Client: What surface of the target does the binder cover?

Consultant: The target is a DUF2384 domain-containing protein from Georgenia yuyongxinii. The antibody Fv covers an acidic and nonpolar helical patch, nearby loops and the C-terminal tail. All structures and binding outcomes here are computed predictions, not measurements.

Client: These are the sequences, with each chain numbered sequentially.

Target: MTQIEAWLLGEPPLHELVRLLNAHLGTTLVAALSGATVSTLAERWAVVDGLVPSPPEEERLRAAHRIWMQLAAAEGSDVARAWFIGTNPVLDGIAPVMALREGRTKDVQDAATAFTTGTWAD

Starting design: VH: EVQLVESGGGLVQPGGSLRLSCAASGFTLSDYLMSWVRQAPGKGLEWVSVINQEGKTKYADSVKGRFTISRHNSKNTLYLQMNSLRAEDTAVYYCARTGFERMVWGQGTTVTVSS VL: DIVMTQSPSFLSASVGDRVTITCRASQGISWTLAWYQQKPGKAPKLLIYAAKFLKSGVPSRFSGSGSGTEFTLTISSLQPEDFATYYCQQLDYYGRLTFGQGTKLEIK

Folding the sequences together gives this model.
């Protein structure tokens, strides 16, 4: 997806998205949730004309950003951050950052939606 | 200026019925988890019921089968229908917009169940 | 279901004292705990959310800590307006609220 296509679809440029995630979650967690093996990659992804995440890393970063925006709008940044880091029974007792790292992006999105709306499975 | 205002409390005999109302302003009630919480005189807070965005409900065991939580979206109002009232249902009833940092409480309405 | 147990149920203290109130969950709850202050005839007032974050407008003498099953509310130097009843509260992912039984903090 080009930066122009992302802008037209209402998504920020990838480096800005990563910069926002780094500011709220810290570079260590952003690298971890993306599946990266080197934590400094999150800093380098956040620079204009910097390193480009791999397609799987980008998918996780874009999912994390959408989920962050949803949670922060619902409960503010402090609760959103706590949610990303804390163990979650809906996610089999692991943290959302770790579930994202495992590639469970749909599961994490569904958990975030359930959290913000109060929706639960019967 | 988010506000919740409860009404409909009063004195009722055991076995009677009463409907509480909670008028919401400053937000759309059907977009949130909404709860009733009660407090008997001199006692602690006790959760009573919740209704979610989809309209699904849950109840405390002490009121299940007797109380019904509901809402009217166009009136932006939450309700608690209380049937088969008992002396132990005597309490101040609070309406709450359920959340973490953004939780909001009403000021409460008093229900007294007495012969 | 999760049971929240507070200790002590009653606490007598003087202005200027440091006090600690403990809340124990019957099973691990990670971060989903809040602390409330309630004065007679008033609705509960949120002090601490997500175990440790201070609600806007709450004095910095209040602090929260803990995770899992053990949580504490600390008031570093009691003021006259702090004599009240305190509750811990947990919100589960099914929308249920669970309250501790309360701690009444009285002037000595």
């Amino acid at each position: 997806m080009t930066q122009i296509e992302a802008w037209l679809l209402g998504e920020p440029p990838l480096h800005e998205l990563v910069r926002l995630l780094n500011a709220h979650l810290g570079t260590t967690l952003v690298a971890a949730l993306s599946g990266a093996t080197v934590s400094t990659l999150a800093e380098r992804w956040a620079v204009v004309d910097g390193l480009v995440p791999s397609p799987p890393e980008e998918e996780r970063l874009r999912a994390a950003h959408r989920i962050w925006m949803q949670l922060a709008a619902a409960e503010g940044s402090d609760v959103a951050r706590a949610w990303f880091i804390g163990t979650n029974p809906v996610l089999d007792g692991i943290a959302p950052v770790m579930a994202l790292r495992e590639g469970r992006t749909k599961d994490v999105q569904d958990a975030a939606t359930a959290f913000t709306t109060g929706t639960w499975a019967d | 200026e988010v506000q919740l205002v409860e009404s409909g409390g009063g004195l009722v005999q055991p076995g009677g019925s009463l409907r509480l109302s909670c008028a919401a302003s400053g937000f759309t009630l059907s977009d949130y988890l909404m709860s009733w919480v009660r407090q008997a005189p001199g006692k602690g807070l006790e959760w009573v019921s919740v209704i979610n965005q989809e309209g699904k409900t849950k109840y405390a065991d002490s009121v299940k089968g007797r109380f019904t939580i509901s809402r009217h979206n166009s009136k932006n109002t939450l309700y608690l229908q209380m049937n088969s009232l008992r002396a132990e249902d005597t309490a101040v009833y609070y309406c709450a917009r359920t959340g973490f940092e953004r939780m909001v409480w009403g000021q409460g309405t008093t229900v007294t169940v007495s012969s | 279901d999760i049971v929240m147990t507070q200790s002590p149920s009653f606490l007598s203290a003087s202005v200027g004292d440091r006090v600690t109130i403990t809340c124990r969950a019957s099973q691990g709850i990670s971060w989903t705990l809040a602390w409330y202050q309630q004065k007679p005839g008033k609705a509960p007032k949120l002090l601490i959310y997500a175990a440790k974050f201070l609600k806007s407008g709450v004095p910095s003498r209040f602090s929260g800590s803990g995770s899992g099953t053990e949580f504490t509310l600390t008031i570093s130097s009691l003021q006259p307006e702090d004599f009240a009843t305190y509750y811990c509260q947990q919100l589960d992912y099914y929308g249920r609220l669970t309250f501790g039984q309360g701690t009444k903090l009285e002037i000595k």

What does VL Y49G do?

Consultant: It is predicted to be strongly deleterious. This framework tyrosine hydrogen-bonds to target D78 and lies against D78 and V79. Glycine offers neither ring nor hydroxyl, which probably explains why no reliable pose emerges.

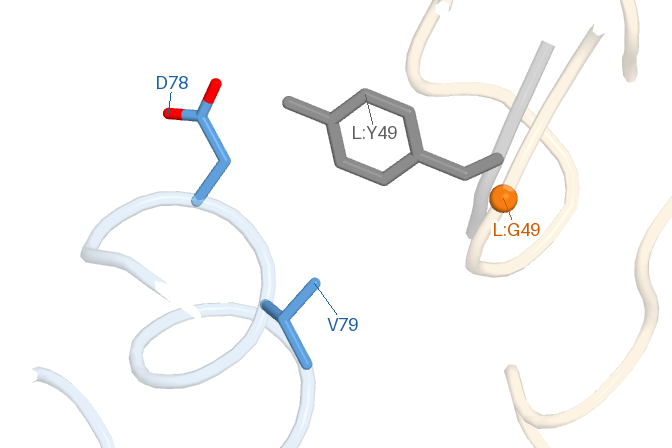
VL Y49G beside target D78 and V79, with the old side chain gray, the new one orange and target residues blue. These views use one predicted model apiece and draw its polar contacts as dashes; only those that persist from model to model count as bonds in the text.

Client: And VH R102D with VL S30A?

Consultant: The candidate ranks far lower, without a dependable pose. R102, in CDR-H3, touches target A74 and E75 and hydrogen-bonds to the A73 backbone. Aspartate would put negative charge near E75. S30, in CDR-L1, only grazes target G86 and T87, so I suspect R102D, though neither substitution is isolated.

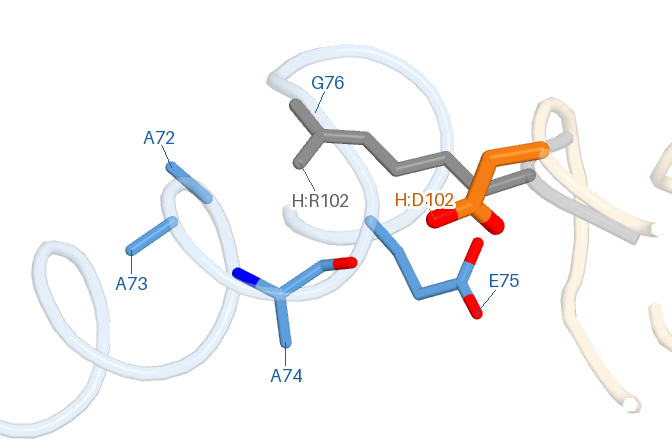
VH R102D, overlaid on the earlier pose, near target A72 through G76.

Client: What about VH R102V with VL Y94F?

Consultant: Binding is predicted to be much worse, and the placement is uncertain. Valine lacks arginine's reach and side-chain hydrogen bonds. In CDR-L3, phenylalanine keeps the ring that meets target W120 but drops the hydroxyl. Either loss could matter.

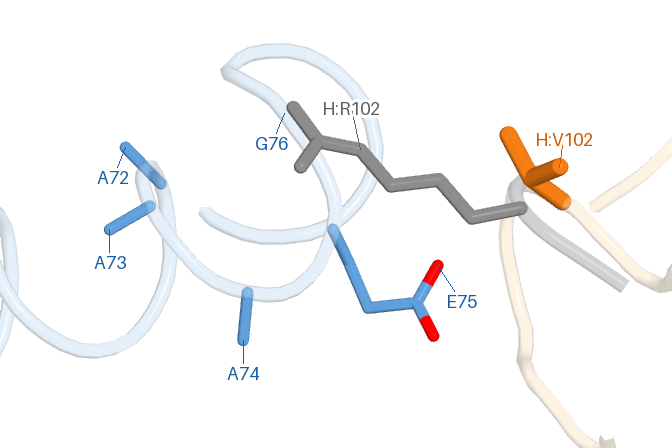
VH R102V, overlaid on the earlier pose, near target A72 through G76.

Client: How does VH F100L fare?

Consultant: It is expected to be a far weaker binder, with no convincing pose. F100, in CDR-H3, nestles against target E75, V79 and F115, and its backbone hydrogen-bonds to E75. Leucine is also hydrophobic but may fill that space less well.

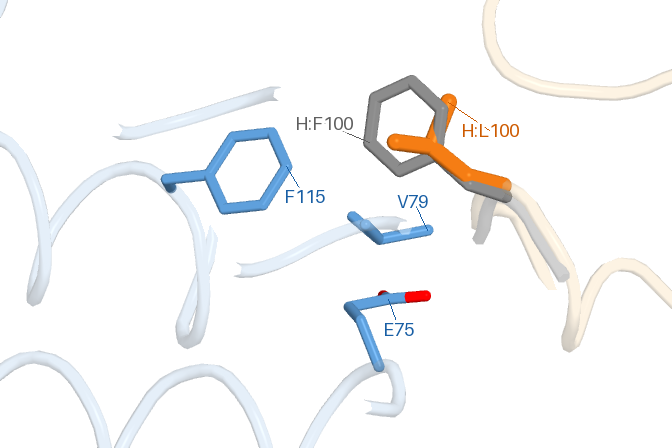
VH F100L with target E75, V79 and F115.

Client: What happens with VH E54K?

Consultant: It ranks lower. E54, in CDR-H2, rests against target T119, and the charge reversal leaves the pose uncertain. That contact alone does not explain the result.

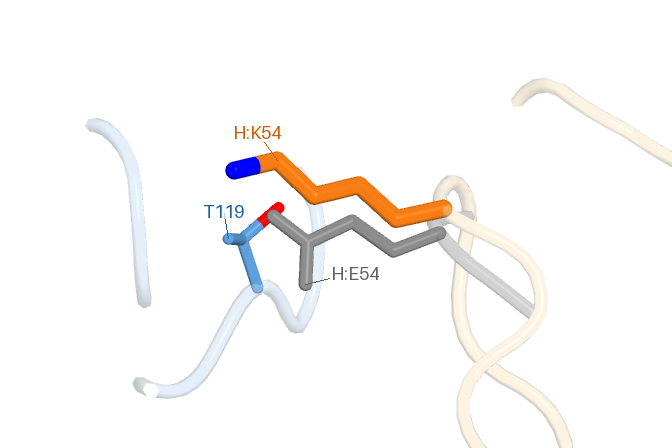
VH E54K beside target T119.

Client: And VL Y93F?

Consultant: This is predicted to be strongly beneficial and becomes the best design so far. The CDR-L3 tyrosine touches target P89, whereas phenylalanine also reaches N88 and F115. Without the hydroxyl, the ring presumably settles more easily into largely nonpolar surroundings. Elsewhere, VH R102 trades its A73 hydrogen bond for one to the T116 backbone and gains a salt bridge with E75, although VH E101 approaches that same acid.

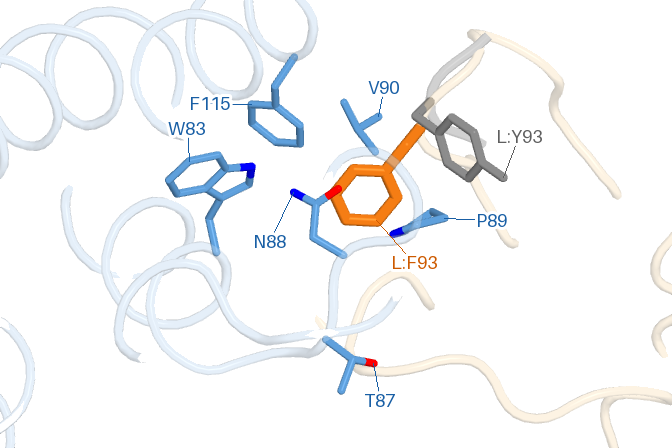
VL Y93F among target W83, N88, P89 and F115.

Client: With F93 in place, what does VH K58D do?

Consultant: The candidate ranks far lower and has no trustworthy pose. K58, in CDR-H2, lies against target W120. Lysine's long, positively charged side chain suits an indole ring, while a short acid probably cannot cover it.

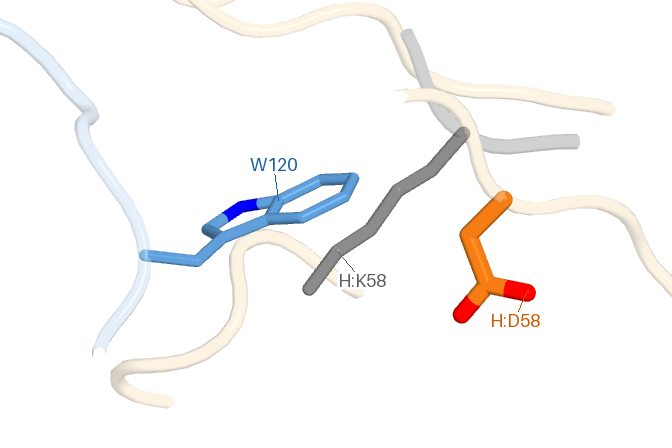
VH K58D beside target W120.

Client: What about VH F100L on this background?

Consultant: It is predicted to be harmful, though less severely than before. Leucine keeps the backbone hydrogen bond to target E75 and still touches V79 and F115, but no longer packs against E75. Despite added contacts from VH L33 and VL W31, the broader ring seems the better fit.

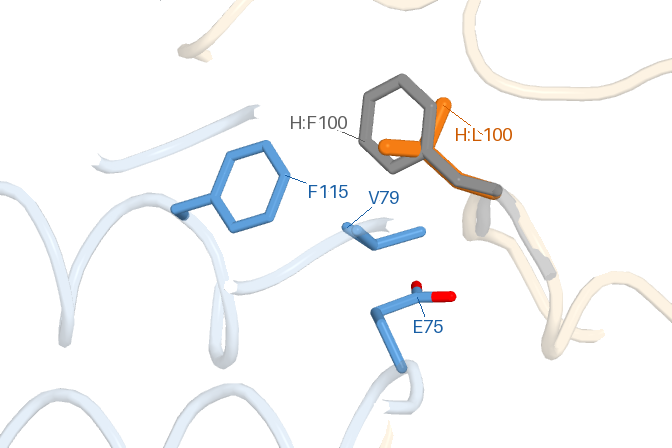
VH F100L with target E75, V79 and F115.

Client: And VH G99S with VL G95R?

Consultant: The pair is predicted to be helpful, giving a new best design so far. The glycines, in CDR-H3 and CDR-L3, only brush target E75 and W120, respectively. Now S99 hydrogen-bonds to E75, while R95 forms a salt bridge with it and hydrogen-bonds to the F115 backbone. VH E101 also stops crowding E75. Donors and positive charge suit that carboxylate, but the credit cannot be divided.

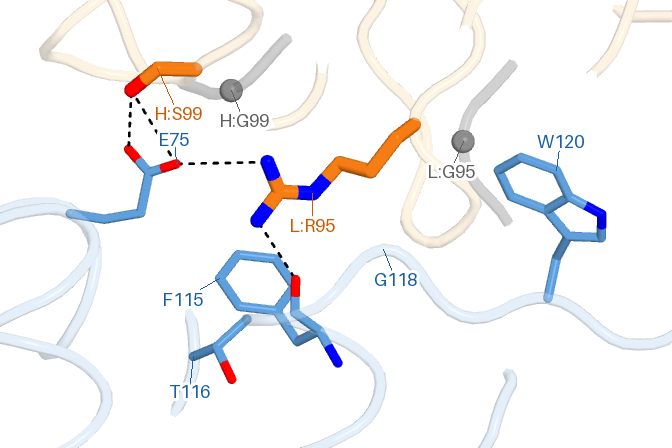
VL G95R and VH G99S near target E75, F115 and W120.

Client: What does VL F53N change?

Consultant: It is predicted to be neutral, so F53 stays. Asparagine touches target D78 just as this CDR-L2 phenylalanine does, suggesting that a ring is unnecessary. New contacts between CDR-H2 and the target's tail bring no net gain.

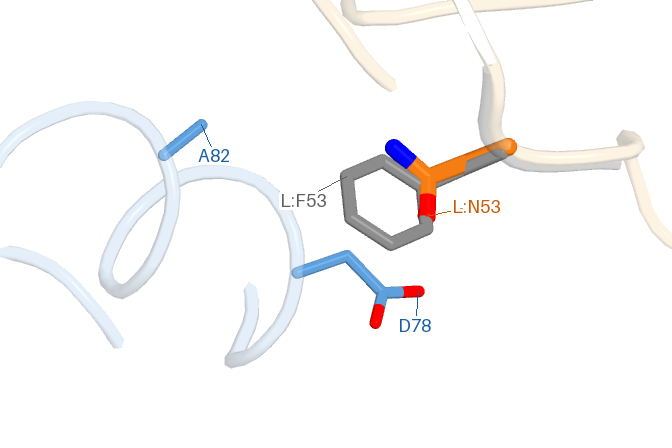
VL F53N near target D78 and A82.

Client: How about VH E54Q with VH R102L?

Consultant: This candidate is predicted to bind worse. In the best design so far, E54 hydrogen-bonds to target T119, and R102 to the backbone of A72, A73 and A74. Glutamine makes no lasting contact, and leucine merely leans on E75. Arginine plausibly caps the exposed carbonyls at the helix end, which leucine cannot do, but either substitution could be responsible.

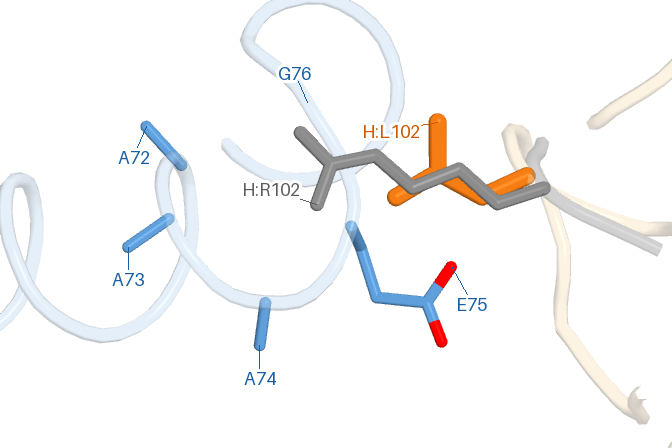
VH R102L near target A72 through G76.

Client: And VH Y32N with VH L33P?

Consultant: It ranks higher and becomes the best design so far. In CDR-H1, neither Y32 nor N32 steadily touches the target, and proline swaps leucine's contact with target G118 for a glancing one with T117. Nearby, VH N52 regains its packing against G118, and VH Q53 shifts its hydrogen bond from the T116 backbone to that of T117. Reshaping CDR-H1 may help seat CDR-H2, but the contacts give no clear explanation.

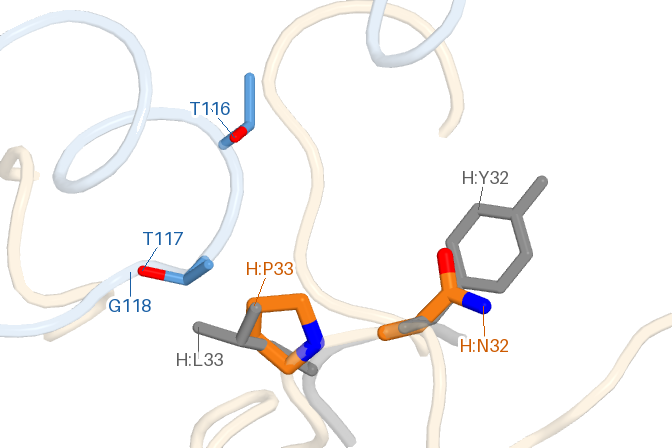
VH L33P and VH Y32N near target T116, T117 and G118.

Client: What follows from VH S99D with VL Y94T?

Consultant: The pair is predicted to be severely deleterious, leaving the pose unresolved. Aspartate replaces a hydrogen-bond donor to target E75 with a like charge, and threonine removes a ring that contacts W120. Both are plausible causes.

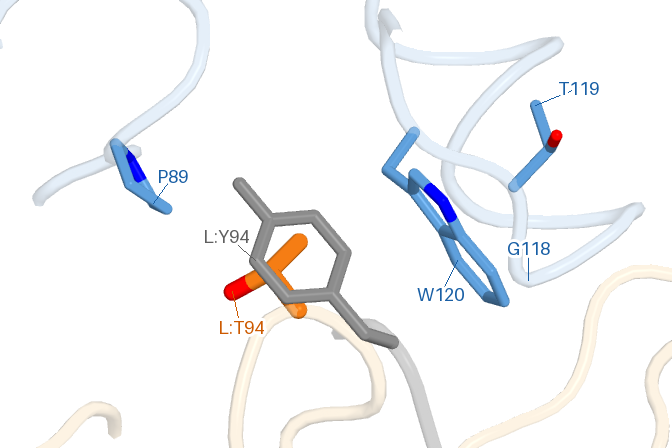
VL Y94T, overlaid on the earlier pose, near target P89, G118, T119 and W120.

Client: And VL F53V with VL R95K?

Consultant: They rank about level with the best design so far and are not kept. Valine still touches target D78. By now R95 hydrogen-bonds to the F115 backbone and lies against G118, without its earlier salt bridge. Lysine does the same, so either long, basic side chain appears to serve.

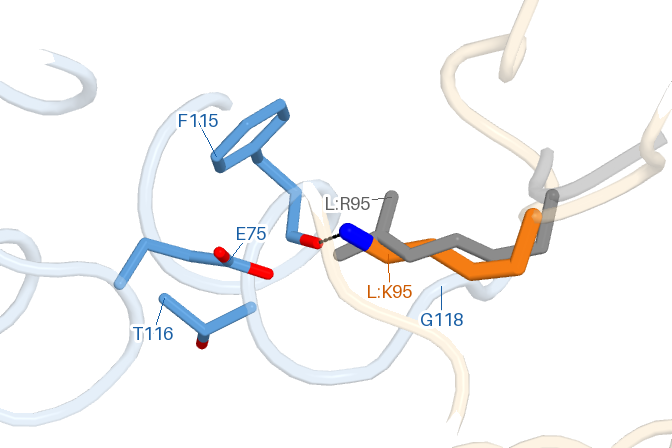
VL R95K near target E75, F115, T116 and G118.

Client: Which design is best overall?

Consultant: The one carrying VH Y32N, L33P and G99S with VL Y93F and G95R. It is predicted to bind far better than the start, with a confidently modelled interface.

Final design: VH: EVQLVESGGGLVQPGGSLRLSCAASGFTLSDNPMSWVRQAPGKGLEWVSVINQEGKTKYADSVKGRFTISRHNSKNTLYLQMNSLRAEDTAVYYCARTSFERMVWGQGTTVTVSS VL: DIVMTQSPSFLSASVGDRVTITCRASQGISWTLAWYQQKPGKAPKLLIYAAKFLKSGVPSRFSGSGSGTEFTLTISSLQPEDFATYYCQQLDFYRRLTFGQGTKLEIK

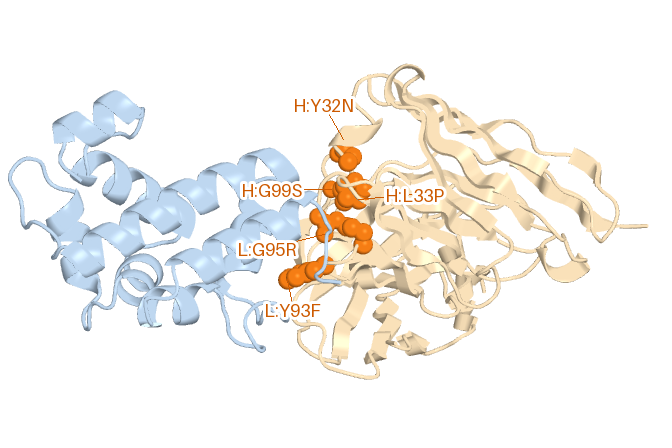
The final complex, with the target pale blue, the binder pale orange and side chains that differ from the start as orange spheres.

Client: So what does this target want from a binder?

Consultant: The predictions favor aromatic rings over its nonpolar patch: VH F100 on V79 and F115, VL F93 without a hydroxyl beside P89 and F115, and VL Y49 on V79 with a hydrogen bond to D78. VL W31 covers this patch too, though no candidate varies it.

Around target E75 and the nearby backbone, they favor donors and positive charge: serine at VH 99, arginine at VH 102, and arginine or lysine at VL 95. That evidence comes from paired substitutions, as does the support for VH N32 and P33. Along the tail, they favor keeping VH E54 at T119 and VH K58 at W120, and probably VL Y94. VL 53 appears tolerant.

They argue against shrinking VL Y49 or VH F100, reversing the charge at VH 54 or 58, and, more tentatively, adding acids near E75 or putting a nonpolar residue at VH 102.